# Building a minibinder against the STAS/SEC14 domain-containing protein from *Desulfomonile tiedjei*

Target sequence: MIEILDRSEGNILAVRAINKLTEEDYENVLIPKLEALIQTHGSARFLFFMDKDFGGWTSGGFWDYAKFGTKHQNDFDKVAAVGGPKWLEQWMKFKSYFVRAQIKTFPVESLEEAWTWIKS

Starting design, a 66-residue minibinder: QEEIDFDALTEEELLRLARELMREEFGDEFEELYNSDINSPYGDFFKQEAIHLAFLIYLRRRRRRQ

The two are predicted to dock like this:
Amino acid sequence: MIEILDRSEGNILAVRAINKLTEEDYENVLIPKLEALIQTHGSARFLFFMDKDFGGWTSGGFWDYAKFGTKHQNDFDKVAAVGGPKWLEQWMKFKSYFVRAQIKTFPVESLEEAWTWIKS
Amino acid sequence: QEEIDFDALTEEELLRLARELMREEFGDEFEELYNSDINSPYGDFFKQEAIHLAFLIYLRRRRRRQ
Repeated sequence: MIEILDRSEGNILAVRAINKLTEEDYENVLIPKLEALIQTHGSARFLFFMDKDFGGWTSGGFWDYAKFGTKHQNDFDKVAAVGGPKWLEQWMKFKSYFVRAQIKTFPVESLEEAWTWIKS
Repeated sequence: QEEIDFDALTEEELLRLARELMREEFGDEFEELYNSDINSPYGDFFKQEAIHLAFLIYLRRRRRRQ
């Protein structure tokens, strides 16, 4: 499940991810909103706040996640991953070799630092 | 080398492929992370991130073969 955060602004989409993200979350919410930001601004920034209960994707949601990321691998400036498990930091470092965006992870208590960074 | 249809692979096949591709790309750094966390209670999220990284490695290599 996905919730749009009120602090979304400009070319920044910020969301709270809860439990598992589905194909419907991508097709009805994430894809149309992010593509509109990319069309309007030339690029997007994405703040991904992982709720305590975030558990990844459903099977269909995962392939939408992976394929959408590939389609737009050069269309993001910054991605902030807030919350989530400790091992995620190293996976994001590995992924940074394959995408144009700057990617940073933040612990949940550093949400304001994430906002300062994604606006900079 | 042959084209891989990730949609046609089972989770076990995807994870085996992911381990191979990441070991080739990142070596010892990957081995430490994978061995410590693959059997953790994080479930599907860790596996999905490993598979996604494998997909990125595969696509980059496929692009280079053109």

Every structure and every binding outcome described here was computed by a model; none was measured in an experiment.

## F to M at position 55

This variant made one change to the starting design, F to M at position 55. The residue sits in the binder's helix 3, where F55 rested against the target's A66.

The change was predicted to be neutral, so the starting design remained the running best. In the model, M55 kept the contact with the target's A66 and added one with its W63, while the binder's H52 lost its contact with the target's K95. M is flexible and nonpolar, so it could probably replace F here without leaving a gap.

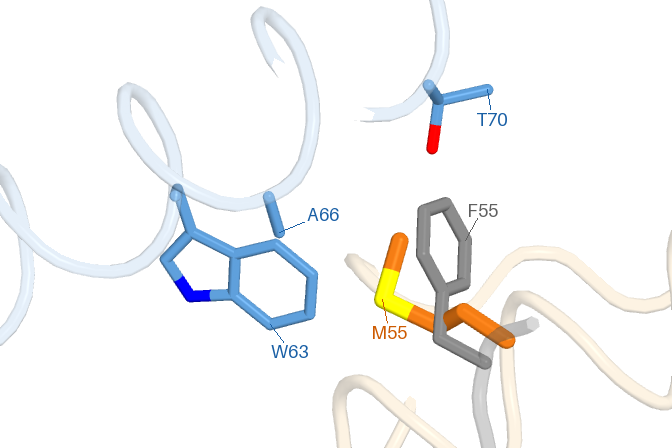
F to M at position 55, with the old side chain in gray, the new one in orange and the target's W63, A66 and T70 in blue. Dashes in these pictures mark polar contacts in a single prediction; the description keeps to bonds found in a majority of the models.

## Q to V at position 48

Position 48 is also in helix 3. Q48 hydrogen-bonded to the backbone of the target's W57 and lay against the side chains of W57 and F62. The single change was Q to V.

Predicted affinity was lower, and the change was dropped. V48 still touched the target's W57 and F62, and even reached Y65, but the hydrogen bond was gone. V has no polar group in its side chain, so the likely cost was a backbone partner left unsatisfied. Some neighboring contacts shifted too, including the loss of a salt bridge between the binder's D44 and the target's K20.

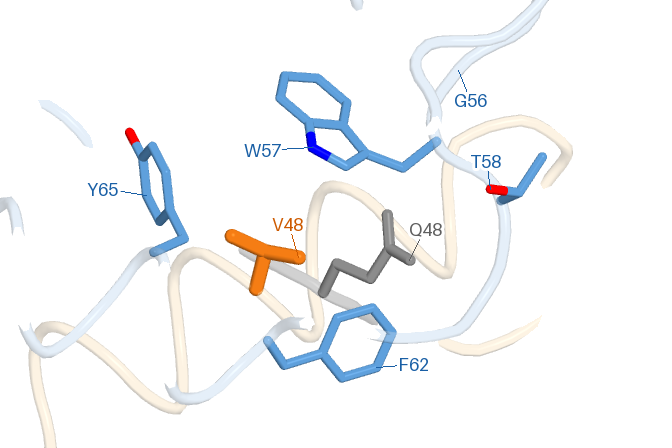
Q to V at position 48, shown with the target's G56, W57, T58, F62 and Y65.

## D to G at position 7

D7 lies in the loop near the start of the binder, where it formed a salt bridge with the target's K67. Changing D to G removed the side chain, and the charge with it.

The model predicted a neutral effect, and the running best stayed as it was. G7 had no lasting contact with the target. The salt bridge made by D7 therefore seems to have contributed little to predicted binding, perhaps because a charge pair at a surface can be offset by the cost of stripping water from both partners.

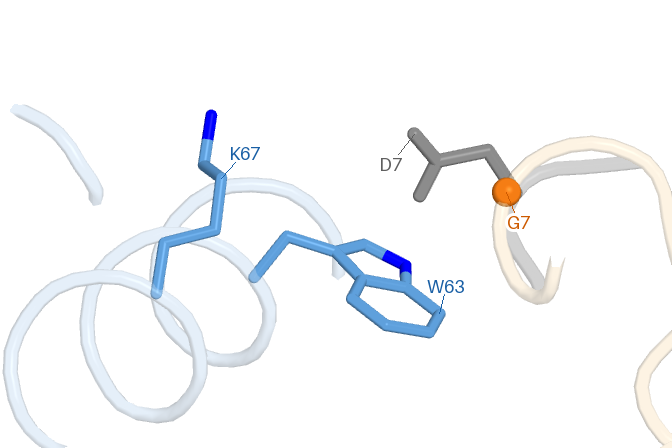
D to G at position 7, shown with the target's W63 and K67.

## F to L at position 6, Q to G at position 48 and E to M at position 49

Three changes were made together. F6, in the loop, touched the target's W63. Q48 had the hydrogen bond and contacts already described. E49, in helix 3, did several jobs: it formed a salt bridge with the target's K95, hydrogen-bonded to its Y65 and lay against its W57, W87 and W91.

Together they were predicted to be deleterious, and none was carried forward. L6 lost its hold on the target, and G48 made only faint contact with F62, Y65 and A66. M49 still touched K95 and Y65, and gained L88, but could no longer offer a charge or a hydrogen bond. Losing those polar interactions probably hurt, though the variant cannot show how much each change contributed.

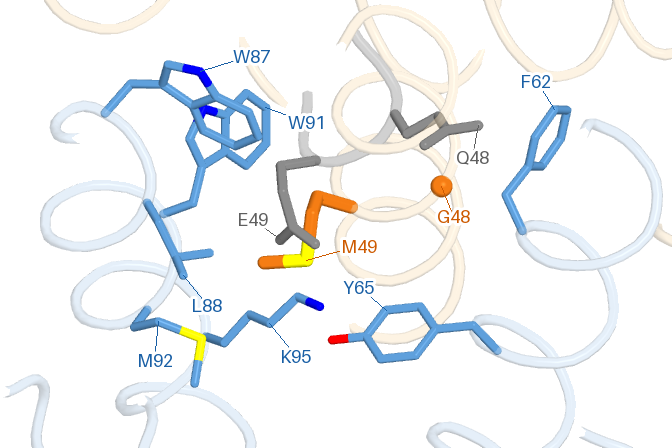
Q to G at position 48 and E to M at position 49, shown with the target's F62, Y65, W87, L88, W91, M92 and K95.

## M to I at position 22, Y to D at position 42 and D to E at position 44

These three changes were spread across the binder. M22, in helix 1, touched the target's W91. Y42, in a loop, lay against P85 and W87. D44, at the start of helix 3, formed a salt bridge with K20.

Predicted affinity was higher, and all three changes entered the running best. The contacts do not readily explain why. I22 still met the target's W91, D42 still met P85 and W87, and E44 had only a weak contact with K20 in place of the salt bridge. Because the changes came as a set, the gain cannot be assigned to any one of them.

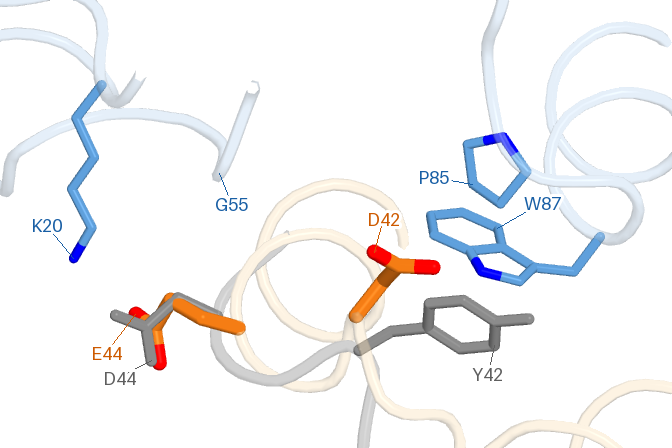
Y to D at position 42 and D to E at position 44, shown with the target's K20, G55, P85 and W87.

## L to H at position 33, L to A at position 53 and F to Q at position 55

L33, in helix 2, touched the target's W87, Q90 and W91. L53, in helix 3, was surrounded by W91, F94, K95 and F98, while F55 rested on A66. All three nonpolar residues were replaced at once, with H, A and Q.

The set was predicted to be strongly deleterious, and the running best was kept. The model could not place this variant reliably against the target, so its new contacts cannot be read. A plausible reason is the loss of nonpolar surface at three points together, but their separate effects remain unknown.

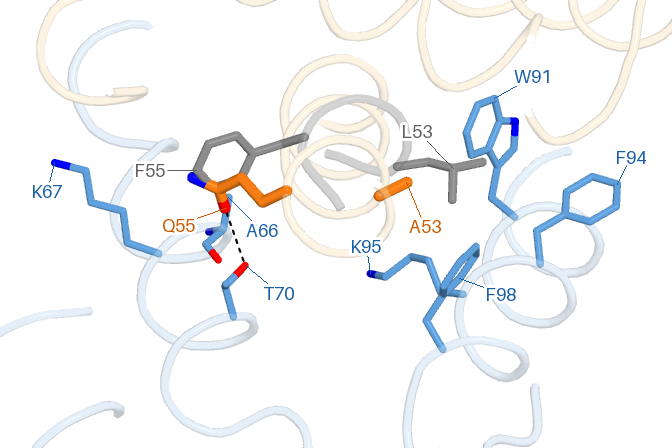
L to A at position 53 and F to Q at position 55, shown with the target's A66, K67, T70, W91, F94, K95 and F98.

## D to E at position 7

This variant returned to position 7, where D7 still paired with the target's K67. D to E keeps the negative charge and lengthens the side chain.

The change was predicted to be beneficial and joined the running best. E7 kept the salt bridge with the target's K67 and also lay against both K67 and W63. The longer side chain probably helped by adding contact to the charge pairing, which fits the earlier finding that the shorter D could be lost at little cost.

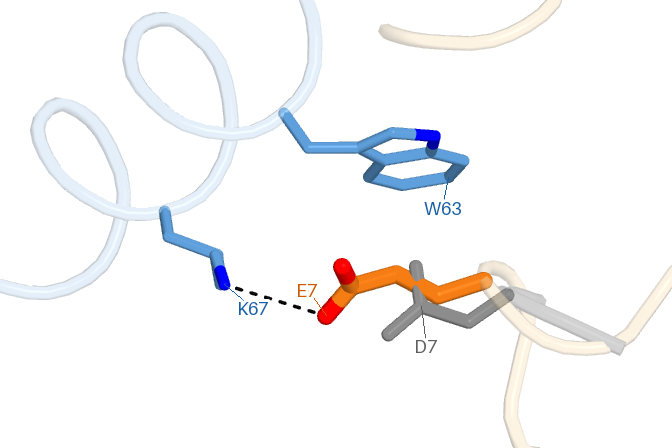
D to E at position 7, shown with the target's W63 and K67.

## I to Y at position 51 and L to F at position 59

Both positions are in helix 3. I51 touched the target's F62, and L59, further along, touched T70. Each was exchanged for a larger aromatic residue.

Predicted affinity was lower, and neither change was kept. Y51 still met the target's F62, but F59 had no steady contact with the target. The added bulk may have been hard to accommodate, though the pair does not reveal which residue was responsible.

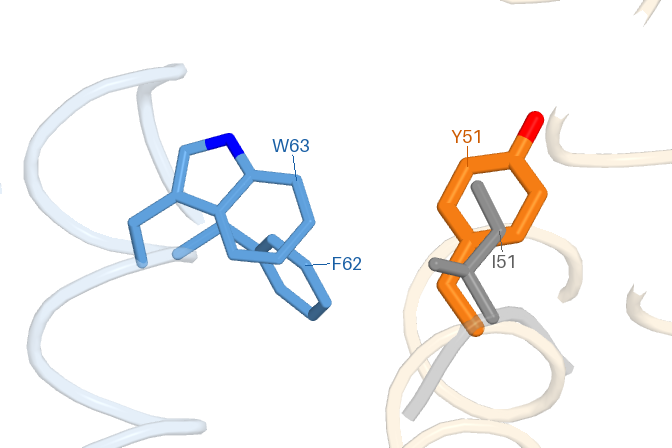
I to Y at position 51, shown with the target's F62 and W63.

## H to F at position 52

H52 sits in helix 3 among the target's F62, Y65, A66 and K95, and it hydrogen-bonded to Y65 and K95. The change to F gave up those hydrogen bonds for a larger nonpolar ring.

The result was predicted to be neutral, and the running best did not change. F52 touched the same four target residues and added G69. The extra nonpolar contact probably made up for the lost hydrogen bonds, without a clear net gain.

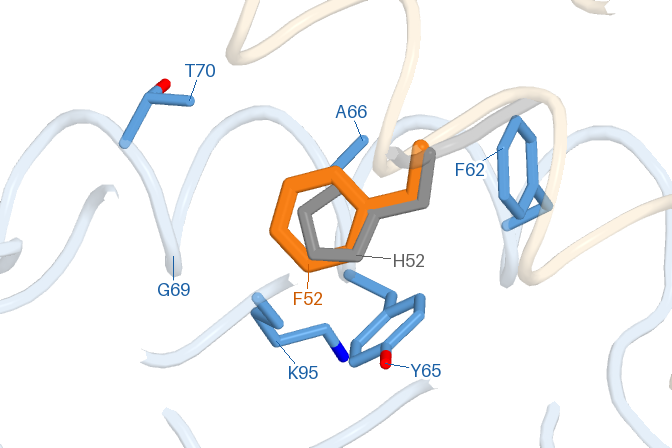
H to F at position 52, shown with the target's F62, Y65, A66, G69, T70 and K95.

## D to T at position 37 and L to A at position 59

D37, in helix 2, lay against the target's W87. L59, in helix 3, touched T70. The two changes were D to T and L to A.

Together they were predicted to be beneficial, and both were carried forward. T37 still met the target's W87, while A59 made only slight contact with T70. Elsewhere, the binder's E29 hydrogen-bonded to the target's Q90, E49 did so to W91, and F55 reached W63. Replacing a charged residue with a neutral one beside W87 may have helped, but the variant does not separate the two changes.

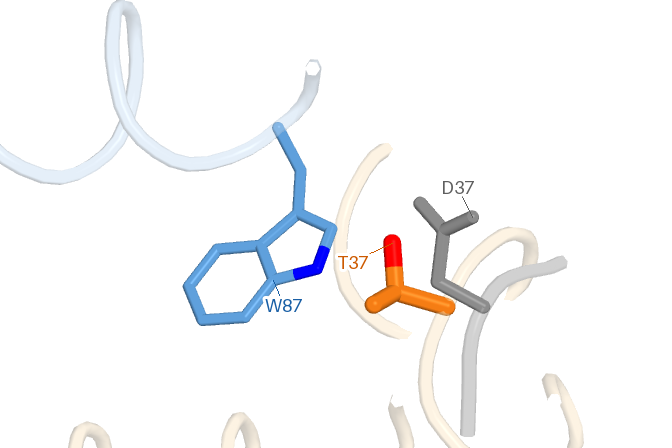
D to T at position 37, shown with the target's W87.

## F to L at position 45 and F to L at position 46

These neighbors in helix 3 both faced aromatic parts of the target. F45 touched M50, F54, W57, P85 and W87, and F46 touched W87 and W91. Both became L.

The pair was predicted to be strongly deleterious, and the running best stood. L45 lost the target's M50 and F54, and L46 lost W91. L is nonpolar but smaller than F and not aromatic, so it probably filled this part of the interface less well. Which position mattered more is unresolved.

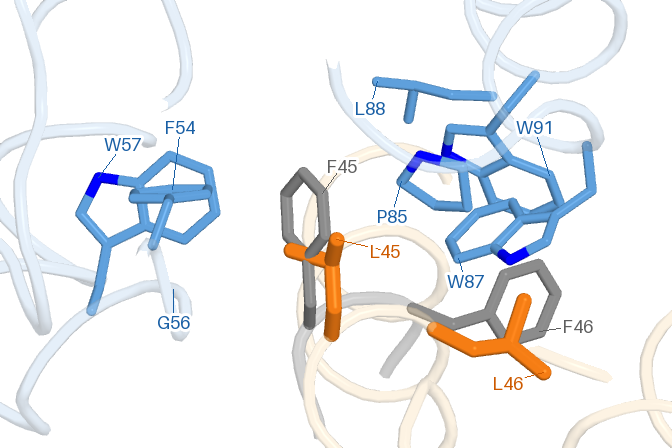
F to L at positions 45 and 46, shown with the target's F54, G56, W57, P85, W87, L88 and W91.

## L to I at position 14, F to L at position 46 and L to E at position 56

L14, in helix 1, touched the target's W63. F46 had its usual contacts with W87 and W91. L56, in helix 3, sat among T70, Q73, K95, F98 and V99.

This set was predicted to bind far more weakly, and it was discarded. I14 lost its steady contact with the target, L46 again lost W91, and E56 kept only F98. Placing a charge where L56 had made largely nonpolar contacts is a likely cost, but the other two changes may also have contributed.

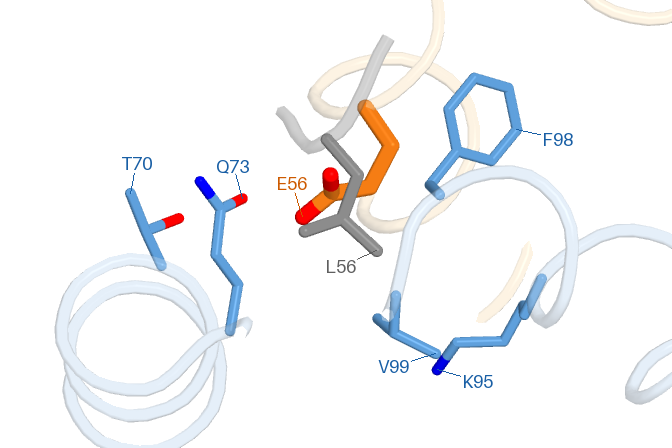
L to E at position 56, shown with the target's T70, Q73, K95, F98 and V99.

## E to Y at position 29, F to Y at position 46 and I to F at position 51

E29, in helix 2, hydrogen-bonded to the target's Q90 and touched F94. F46 lay against W87 and W91, and I51 against F62. All three became aromatic or stayed so.

The combination was predicted to be deleterious, leaving the running best intact. Y29 kept F94 but lost the hydrogen bond to Q90. Y46 and F51 held their original target contacts. The lost hydrogen bond is one possible reason, but the contacts do not settle which change did the harm.

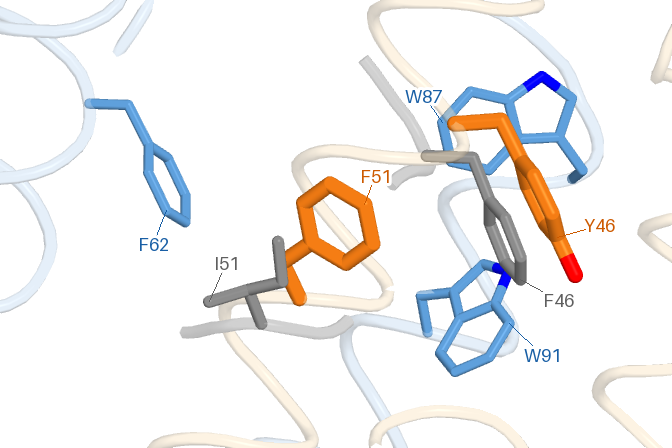
F to Y at position 46 and I to F at position 51, shown with the target's F62, W87 and W91.

## F to K at position 26 and R to G at position 63

F26, in helix 1, sat against the target's F94, Y97 and F98. R63, near the end of helix 3, made only glancing contact with Q73. The changes were F to K and R to G.

Predicted affinity was much lower, and neither change was adopted. K26 kept F94 and Y97 but lost F98, and G63 had no steady contact. A positive charge probably suits this aromatic cluster less well than a nonpolar ring, although the loss of R63 was not tested separately.

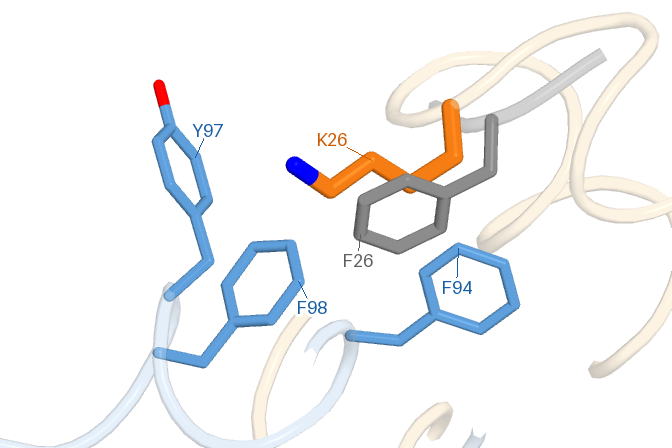
F to K at position 26, shown with the target's F94, Y97 and F98.

## L to E at position 33

L33, in helix 2, touched the target's W87 and Q90 in the running best. Here it alone was changed, from L to E.

The change was predicted to be deleterious, and L33 was retained. E33 still touched W87 but lost Q90, and the hydrogen bonds from the binder's E29 to Q90 and from E49 to W91 disappeared. A charge is probably a poor substitute for a nonpolar side chain next to W87.

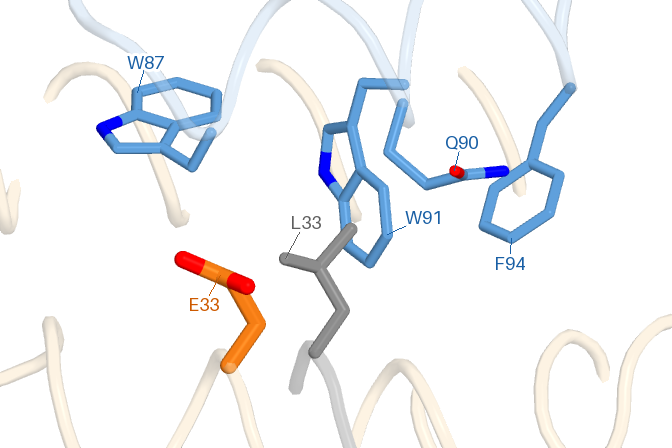
L to E at position 33, shown with the target's W87, Q90, W91 and F94.

## H to F at position 52 and F to M at position 55

Both changes had been tried alone, on earlier versions of the design. In the running best, H52 hydrogen-bonded to the target's Y65 and K95 and touched A66, while F55 lay against W63 and A66.

Together they were predicted to be beneficial, and both entered the running best. F52 reached F62 and G69 as well as Y65, A66 and K95, and M55 kept W63 and A66. The wider nonpolar contact of F52 may have helped. Since each change was neutral alone, the gain may depend on the pairing or on the changes accumulated in between.

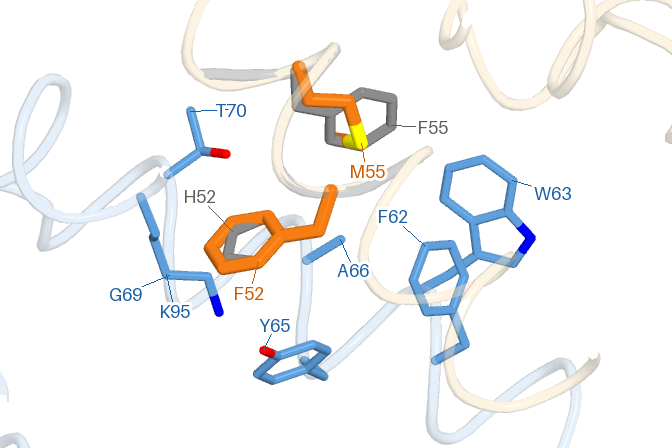
H to F at position 52 and F to M at position 55, shown with the target's F62, W63, Y65, A66, G69, T70 and K95.

## The final design

This last running best was the best design overall, and its predicted affinity was far higher than that of the starting design. It carries E7, I22, T37, D42, E44, F52, M55 and A59.

Final design: QEEIDFEALTEEELLRLARELIREEFGDEFEELYNSTINSPDGEFFKQEAIFLAMLIYARRRRRRQ

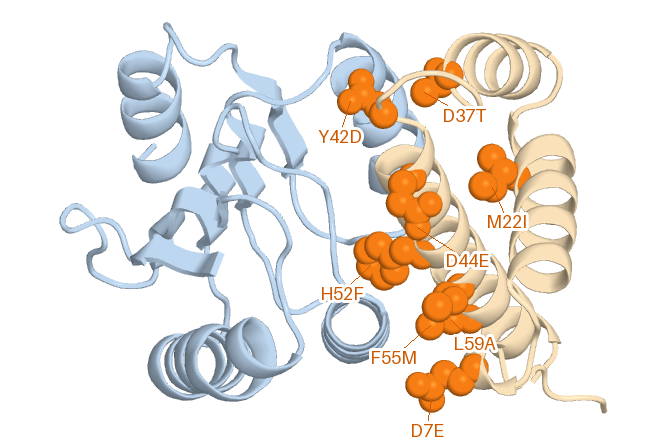
The whole final complex, with the target in pale blue, the binder in pale orange and the side chains that differ from the start as orange spheres.

## What this target wants from a binder

The predictions favor a broad nonpolar face, made mostly by helix 3 and supported by helices 1 and 2, with a few well-placed polar groups. The target offers many aromatic residues, notably W57, F62, W63, W87, W91, F94 and F98.

Keep F at binder positions 45 and 46, facing the target's W57, P85, W87 and W91. Every set that changed them scored worse, though neither position was tested alone. Keep F26 against F94, Y97 and F98, and keep L56 near F98 and V99; putting a charge at either position coincided with a large predicted loss, in company with other changes. The evidence is firmer at position 33, where E alone was deleterious beside W87.

Polar side chains earn their place where they have a definite partner. Q48 should stay, since V alone cost predicted affinity and removed the hydrogen bond to the backbone of W57. E49 is worth keeping for its links to Y65, W91 and K95, though it was replaced only within a set. At position 7, charge and length together seem to matter: E was favored over D, while G was no worse than D.

Some positions are more forgiving. F or H serves at 52, and M or F at 55, with F52 and M55 favored together. Position 59 appears to need little bulk: A was part of a beneficial pair and F of a deleterious one. Larger aromatic residues at 51 also appeared only in losing sets, so I is the safer choice against F62.

Above all, the predictions advise against placing charges in the nonpolar face, trimming its large side chains, or giving up a hydrogen bond without gaining something in return.